Side-chain replacements in a minibinder for Drosophila odorant-binding protein 28a

A methionine sits in the middle of a largely helical site on general odorant-binding protein 28a from Drosophila melanogaster, with leucines and a valine nearby and charged residues around the edge. The binder is a 68-residue minibinder that meets this site mainly through its second and third helices. All structures and outcomes here are computed rather than measured, so treat them as plausible but untested predictions.

Target sequence: FDEKEALAKLMESAESCMPEVGATDADLQEMVKKQPASTYAGKCLRACVMKNIGILDANGKLDTEAGHEKAKQYTGNDPAKLKIALEIGDTCAAITVPDDHCEAAEAYGTCFRGEAKKHGLL

Starting binder: MTVEEELEALVAELARIGDPESLSMRNRLETYYEAFVKDDDTDSPSTQFILRTAIAFARRFLAAKAAQ

This is the structural model for those sequences.
């Protein structure tokens, strides 16, 4: 796996998703800086990107099997980072999220950010 | 020309055109650079790949704009 290839896929997904959901440059900044979404369009941007990279299923639910594969891609196979990423993914897959997939994506994002803080990653 | 110089030239061209769509593309390129490149060794093959990805966005945008 190549971490920079995974980042390039994320960048390409963001470019295609932004016009689809009506997201702004400010919404993109919030997402890449790992900040809470301040707009509904920003939440939809995150949902679109998460679906495109394969960590949300068709129902907008976190897919733990796909999440494990993405953790490998995004951590560069660093064993310490991978262990933490898998733990965060498993924890956040168990939460209850709204039916609205845009709100669900932000709820997952809030969980990811909170868990990352617990591990000293933010 | 280095990959960094090429991206800088494309950012400058987008700013020179100056319409809302071109400025938005420039803003996004700067966002990606700050988020994924700024603090890395820009000579590494991995960072060069991210820079080339950003260049491809700018070139694709400018090509589409020229076709208008």
């Amino acid at each position: 796996f190549d971490e920079k290839e995974a980042l390039a896929k994320l960048m390409e997904s963001a470019e295609s998703c932004m016009p689809e959901v009506g997201a702004t440059d400010a919404d993109l900044q919030e997402m890449v800086k790992k900040q809470p979404a301040s707009t509904y369009a920003g939440k939809c941007l995150r949902a679109c990107v998460m679906k495109n990279i394969g960590i949300l299923d068709a129902n907008g639910k976190l897919d733990t099997e796909a999440g494990h594969e993405k953790a490998k891609q995004y951590t560069g196979n660093d064993p310490a980072k991978l262990k933490i990423a898998l733990e965060i993914g498993d924890t956040c897959a168990a939460i209850t999220v709204p039916d609205d997939h845009c709100e669900a994506a932000e709820a997952y994002g809030t969980c990811f950010r909170g868990e990352a803080k617990k591990h000293g990653l933010l | 020309m280095t990959v960094e110089e090429e991206l800088e030239a494309l950012v400058a061209e987008l700013a020179r055109i100056g319409d809302p769509e071109s400025l938005s593309m420039r803003n996004r390129l700067e966002t990606y650079y700050e988020a994924f490149v700024k603090d890395d060794d820009t000579d590494s093959p991995s960072t060069q790949f991210i820079l080339r990805t950003a260049i491809a966005f700018a070139r694709r945008f400018l090509a589409a704009k020229a076709a208008q």

Each variant is made from, and compared with, the baseline, meaning the best design so far. Replacements are always in the binder.

The first variant is E to W at position 34, in helix 2, where the glutamate only grazes the target's K33. This is predicted to be a strongly affinity-reducing change. The binder has no reliable placement on the target. So slight a contact does not explain the loss, though a bulky indole may be hard to fit at this edge.

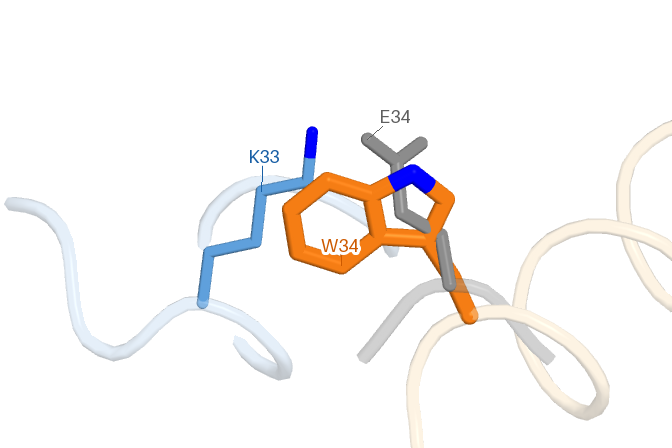
E to W at position 34, with the old side chain in gray, the new one in orange and the target's K33 in blue. Each close-up shows one of several predicted models, with close polar atoms joined by dashes; only those that persist from model to model count as bonds in the text.

F to K at position 49, in helix 3, replaces a ring that lies against the target's K4, E5 and A8. The predicted effect on binding is very unfavorable. No convincing complex emerges. Lysine could in principle pair with E5, but it probably gives up nonpolar cover over A8 while bringing a positive charge near K4.

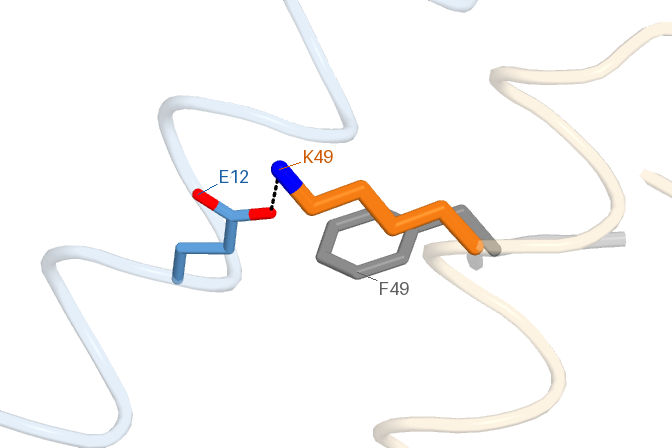
F to K at position 49, shown with the target's E12.

D to E at position 43 lengthens a loop residue that has no lasting contact with the target. Carrying it, the binder is expected to bind about as well as the baseline. The glutamate also stays clear of the target, which probably explains the tolerance despite small contact shifts elsewhere. The replacement is not kept.

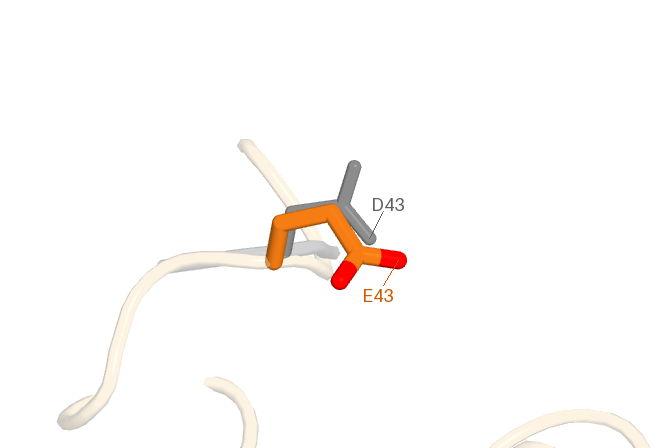
D to E at position 43, with no target residue near enough to draw.

Two helix 3 replacements come together next, T to Q at position 47 and F to R at position 49. The threonine just brushes the target's K4, while the phenylalanine covers K4, E5 and A8. The pair is modelled as sharply lowering affinity, and the binding arrangement becomes uncertain. Neither replacement is isolated, but the result echoes lysine at 49 and fits a need for a nonpolar residue there.

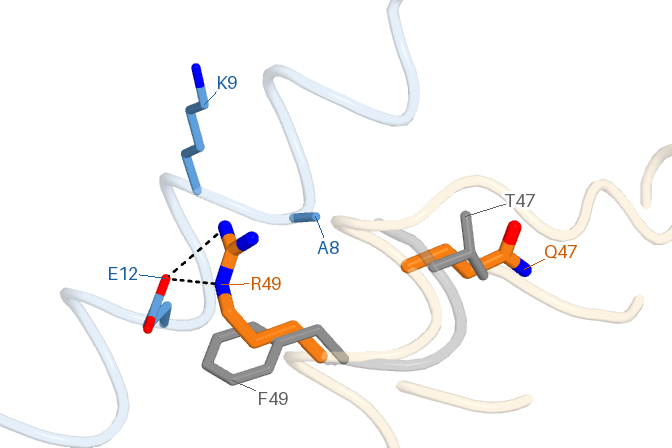
F to R at position 49 and T to Q at position 47, with the target's A8, K9 and E12.

Y to K at position 32 changes a helix 2 residue that rests on the target's M11, E15 and L28 and hydrogen bonds to E15. The computed verdict on binding is strongly unfavorable. There is no dependable bound structure to inspect. Although lysine complements the charge of E15, its flexible chain presumably cannot fill the ring's space between M11 and L28.

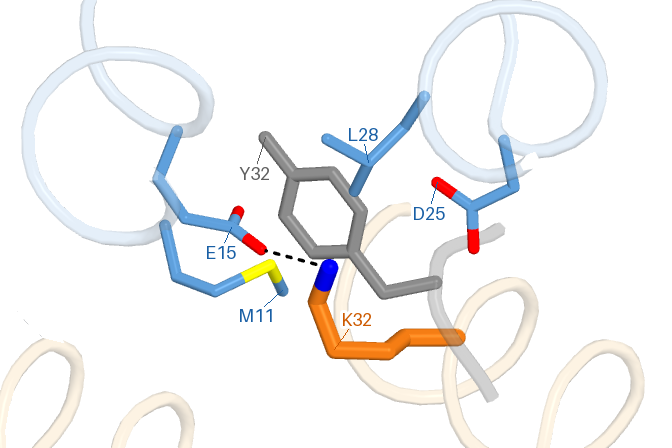
Y to K at position 32, with the target's M11, E15, D25 and L28.

Y to F at position 32 keeps that ring and removes only the hydroxyl that bonds to the target's E15. With it, the binder is predicted to be far weaker than the baseline. Again it cannot be placed with confidence. Together, the two variants suggest that this position needs both the ring and the hydrogen bond donor at its tip.

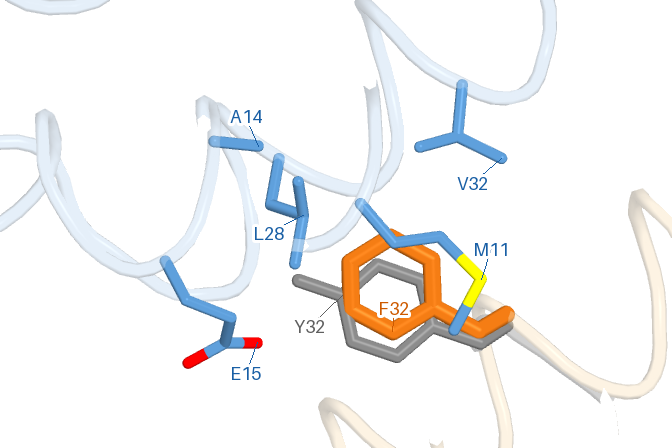
Y to F at position 32, with the target's M11, A14, E15, L28 and V32.

R to K at position 60 exchanges basic residues in helix 3, where the arginine makes no consistent target contact. The prediction is an affinity-neutral change. Lysine finds no steady partner either, so little seems to be at stake locally. Elsewhere, salt bridges from binder R28 to target D25 and from binder D40 to target K4 drop out at no evident net cost. Arginine stays.

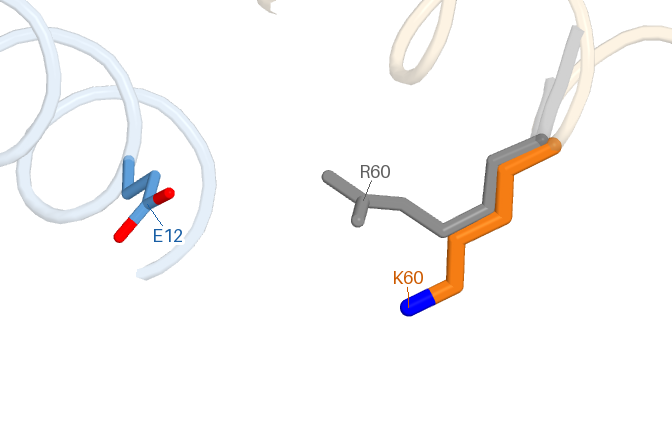
R to K at position 60, shown with the target's E12.

F to W at position 57 enlarges a helix 3 ring that sits across the target's M11, E12 and E15. For predicted binding, the call is very unfavorable. Tryptophan touches the same residues, but the binder's N27, F49 and I50 lose packing against the target's D25, K4 and L7 respectively, while hydrogen bonds appear at the margins. The larger ring may shift how the whole binder sits.

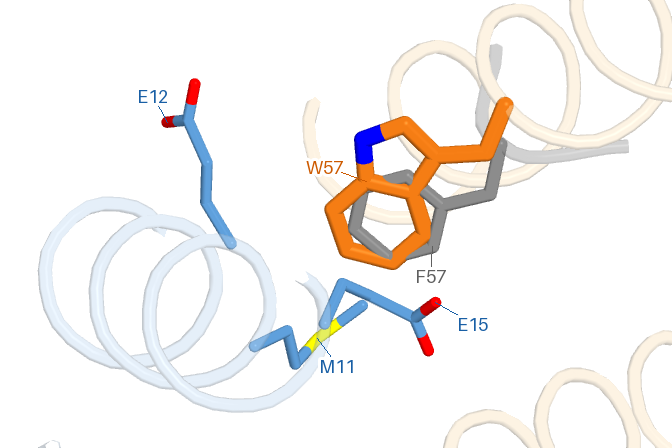
F to W at position 57, with the target's M11, E12 and E15.

F to Q at position 36, in helix 2, puts an amide in place of a ring that meets the target's L7, M11 and V32. This variant is expected to bind more weakly than the baseline. Glutamine leaves that hydrophobic patch for the target's K4, the binder's T31 and A35 lose some packing, and binder K38 approaches the like charge of target K33. A polar group is probably a poor match for the patch.

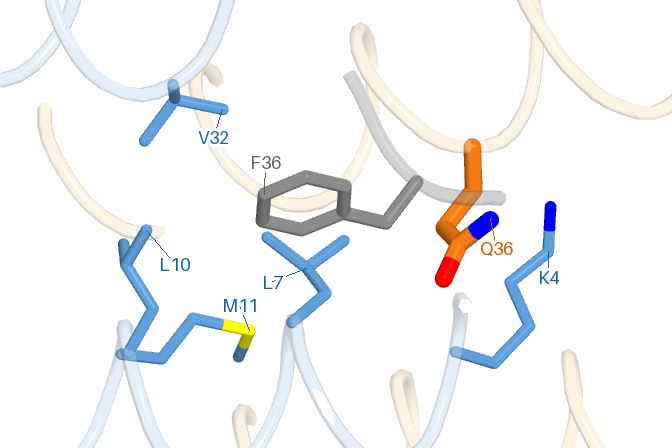
F to Q at position 36, with the target's K4, L7, L10, M11 and V32.

T to V at position 53, in helix 3, swaps a hydroxyl for a methyl on a residue nestled against the target's A8 and M11. The modelled affinity is essentially unchanged. Valine keeps the contact with M11, though not with A8. Its shape closely matches threonine's, which suggests the hydroxyl is dispensable. The baseline retains threonine.

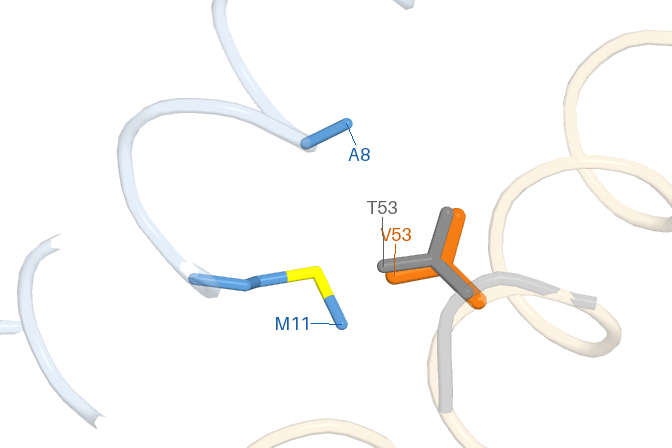
T to V at position 53, with the target's A8 and M11.

Another variant combines E to D at position 34 with F to A at position 57. The glutamate lightly touches the target's K33, and the ring spans its M11, E12 and E15. The computed effect on binding is strongly unfavorable, with no trustworthy complex. Uncovering M11 is a plausible cause, but the aspartate cannot be cleared, especially as position 34 also responds badly to tryptophan.

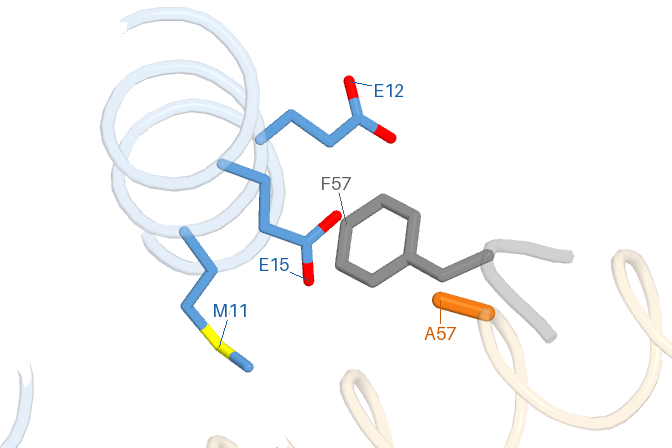
F to A at position 57, with the target's M11, E12 and E15.

N to Y at position 27 replaces a helix 2 asparagine that leans on the target's D25 and hydrogen bonds to it. Carrying tyrosine, the binder is predicted to be much weaker than the baseline. Its position on the target is left unresolved. Tyrosine can donate a hydrogen bond too, but it is probably too long and bulky for a spacing that suits a small amide.

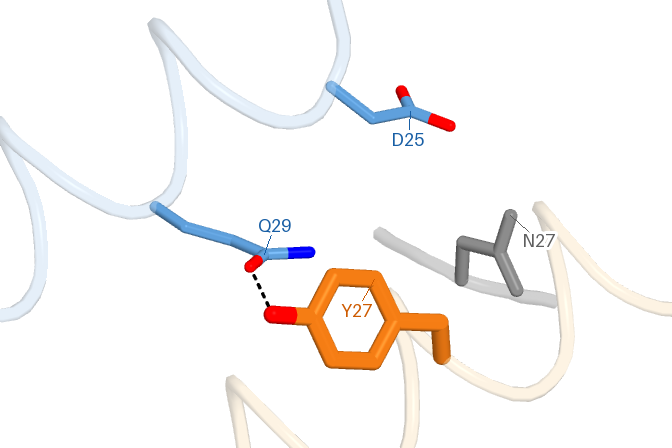
N to Y at position 27, with the target's D25 and Q29.

T to A at position 53 trims the side chain that contacts the target's A8 and M11 to a single methyl. This comes out as a large drop in predicted affinity. No well-defined complex is found. Since valine is tolerated, the likely problem is the loss of branched bulk beside M11.

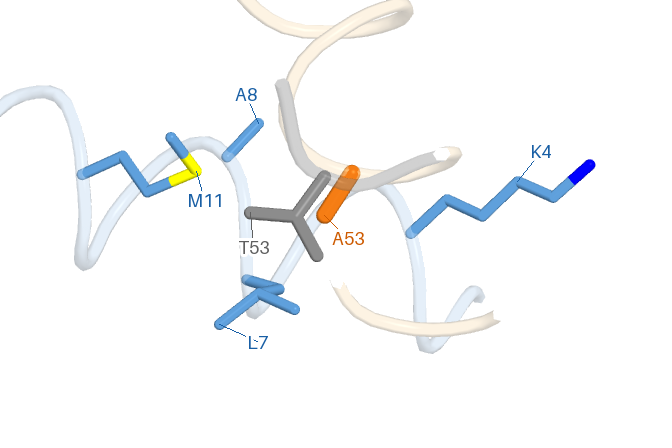
T to A at position 53, with the target's K4, L7, A8 and M11.

S to G at position 46 removes a small side chain, early in helix 3, that presses on the target's K4. The predicted effect on binding is favorable. Glycine only skims the target's F1 and K4, and the binder's F49 also comes off K4. No new packing explains the gain, though removing the serine may ease crowding near the target's N-terminus. This variant becomes the baseline.

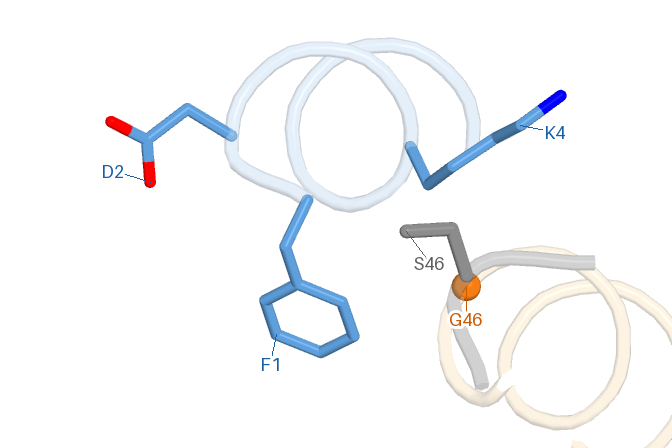
S to G at position 46, with the target's F1, D2 and K4.

On that baseline, T to N at position 53 substitutes an amide for the threonine beside the target's M11. The resulting binder is expected to be far weaker. It has no credible bound arrangement. Asparagine is more polar and lacks the beta branch shared by threonine and valine, so all the replacements here point toward a compact, beta-branched residue.

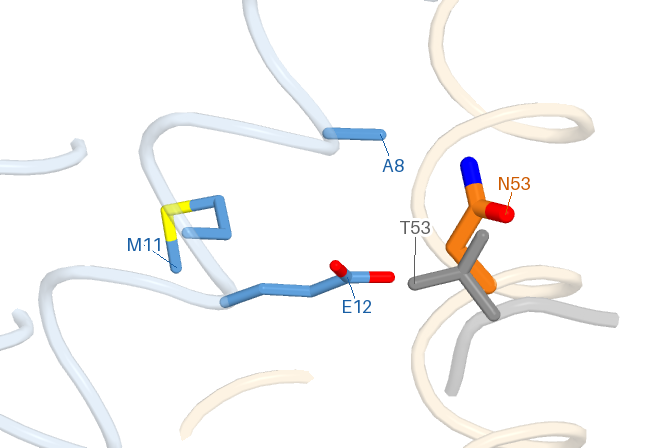
T to N at position 53, with the target's A8, M11 and E12.

T to I at position 31 comes paired with A to L at position 54. The threonine, in helix 2, lies against the target's L28 and Q29, and the alanine, in helix 3, scarcely reaches its M11. Together they are predicted to be an affinity-enhancing change. Isoleucine keeps L28 and Q29 and extends to the target's D25, while leucine settles against M11. The binder's F49 regains target K4, and its N27 stops packing against D25. Fuller nonpolar contact is the likely reason, though neither replacement can be credited alone. Both join the baseline.

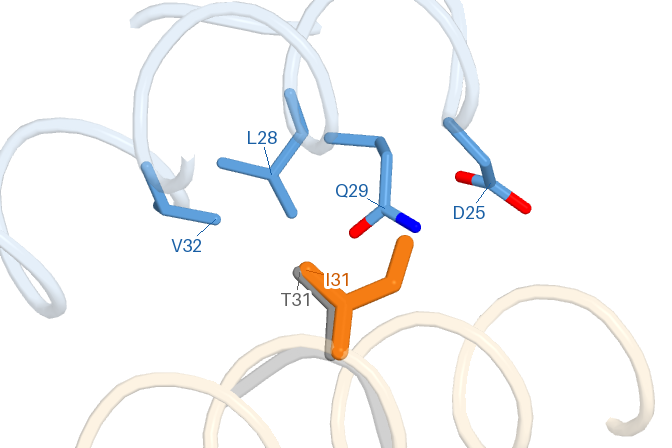
T to I at position 31, with the target's D25, L28, Q29 and V32.

D to E at position 40 adds a methylene to a loop residue that forms a salt bridge with the target's K4. The call on predicted binding is slightly favorable. Glutamate makes the same bridge, and its extra reach may allow a more relaxed geometry. It is carried forward.

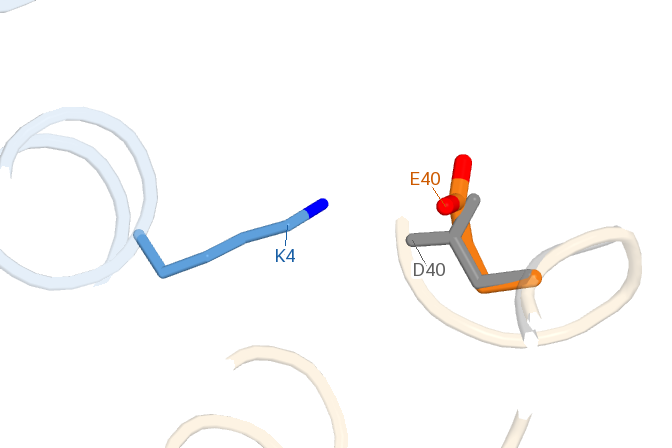
D to E at position 40, shown with the target's K4.

F to L at position 49 puts a smaller hydrophobic residue where the ring now covers the target's F1, K4, E5 and A8. With leucine, the binder is modelled as about equal in strength to the baseline. Leucine holds E5 and A8, the binder's P45 picks up F1, and binder N27 loses its hydrogen bond to target D25. Set beside lysine and arginine, this suggests that nonpolar character matters more here than aromaticity. Phenylalanine stays.

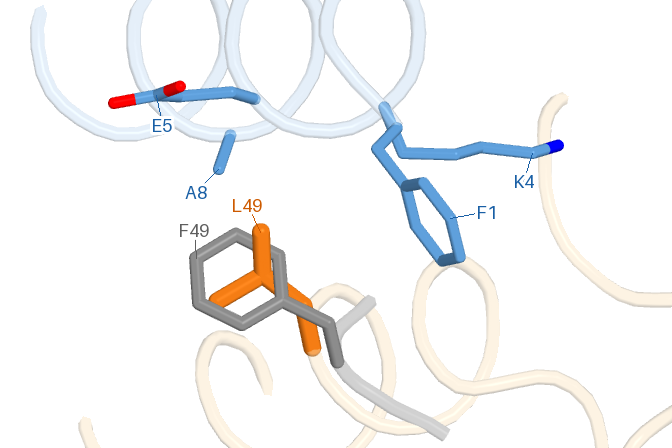
F to L at position 49, with the target's F1, K4, E5 and A8.

The best design overall carries T to I at position 31, D to E at position 40, S to G at position 46 and A to L at position 54. It ranks far above the start, and its interface is confidently predicted.

Final binder: MTVEEELEALVAELARIGDPESLSMRNRLEIYYEAFVKDEDTDSPGTQFILRTLIAFARRFLAAKAAQ

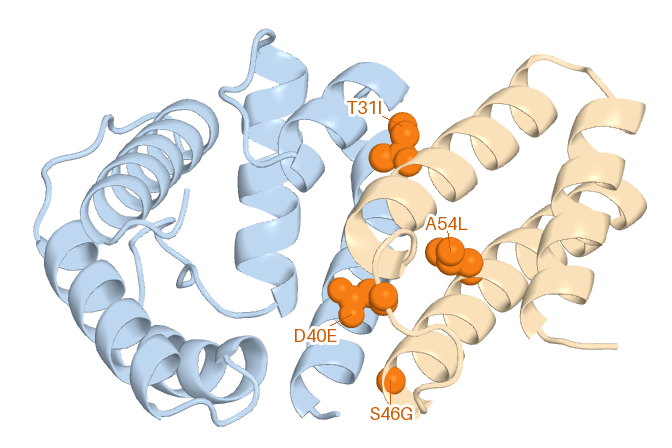
The final complex, with the target in pale blue, the binder in pale orange and side chains that differ from the start as orange spheres.

The predictions favor a binder that surrounds the target's M11 with closely fitted side chains, here Y32, F36, I50, T53, L54 and F57. They prefer tyrosine at 32, with its hydroxyl on target E15, phenylalanine at 36 and 57, and threonine or valine at 53. Isoleucine at 31 and leucine at 54 are favored as a pair.

Around that core, they favor a hydrophobic residue at 49, glycine at 46 and, slightly, glutamate over aspartate at 40 opposite target K4. The binder's S24, N27 and R28 supply polar partners for target D25, and R28 also pairs with target E15, though positions 24 and 28 are never varied. Binder R60 bridges to target E12 in the final model. What the predictions disfavor is positive charge at 32 or 49, loss of the hydroxyl at 32, an amide at 36 or 53, alanine at 53, and oversized rings at 27, 34 or 57.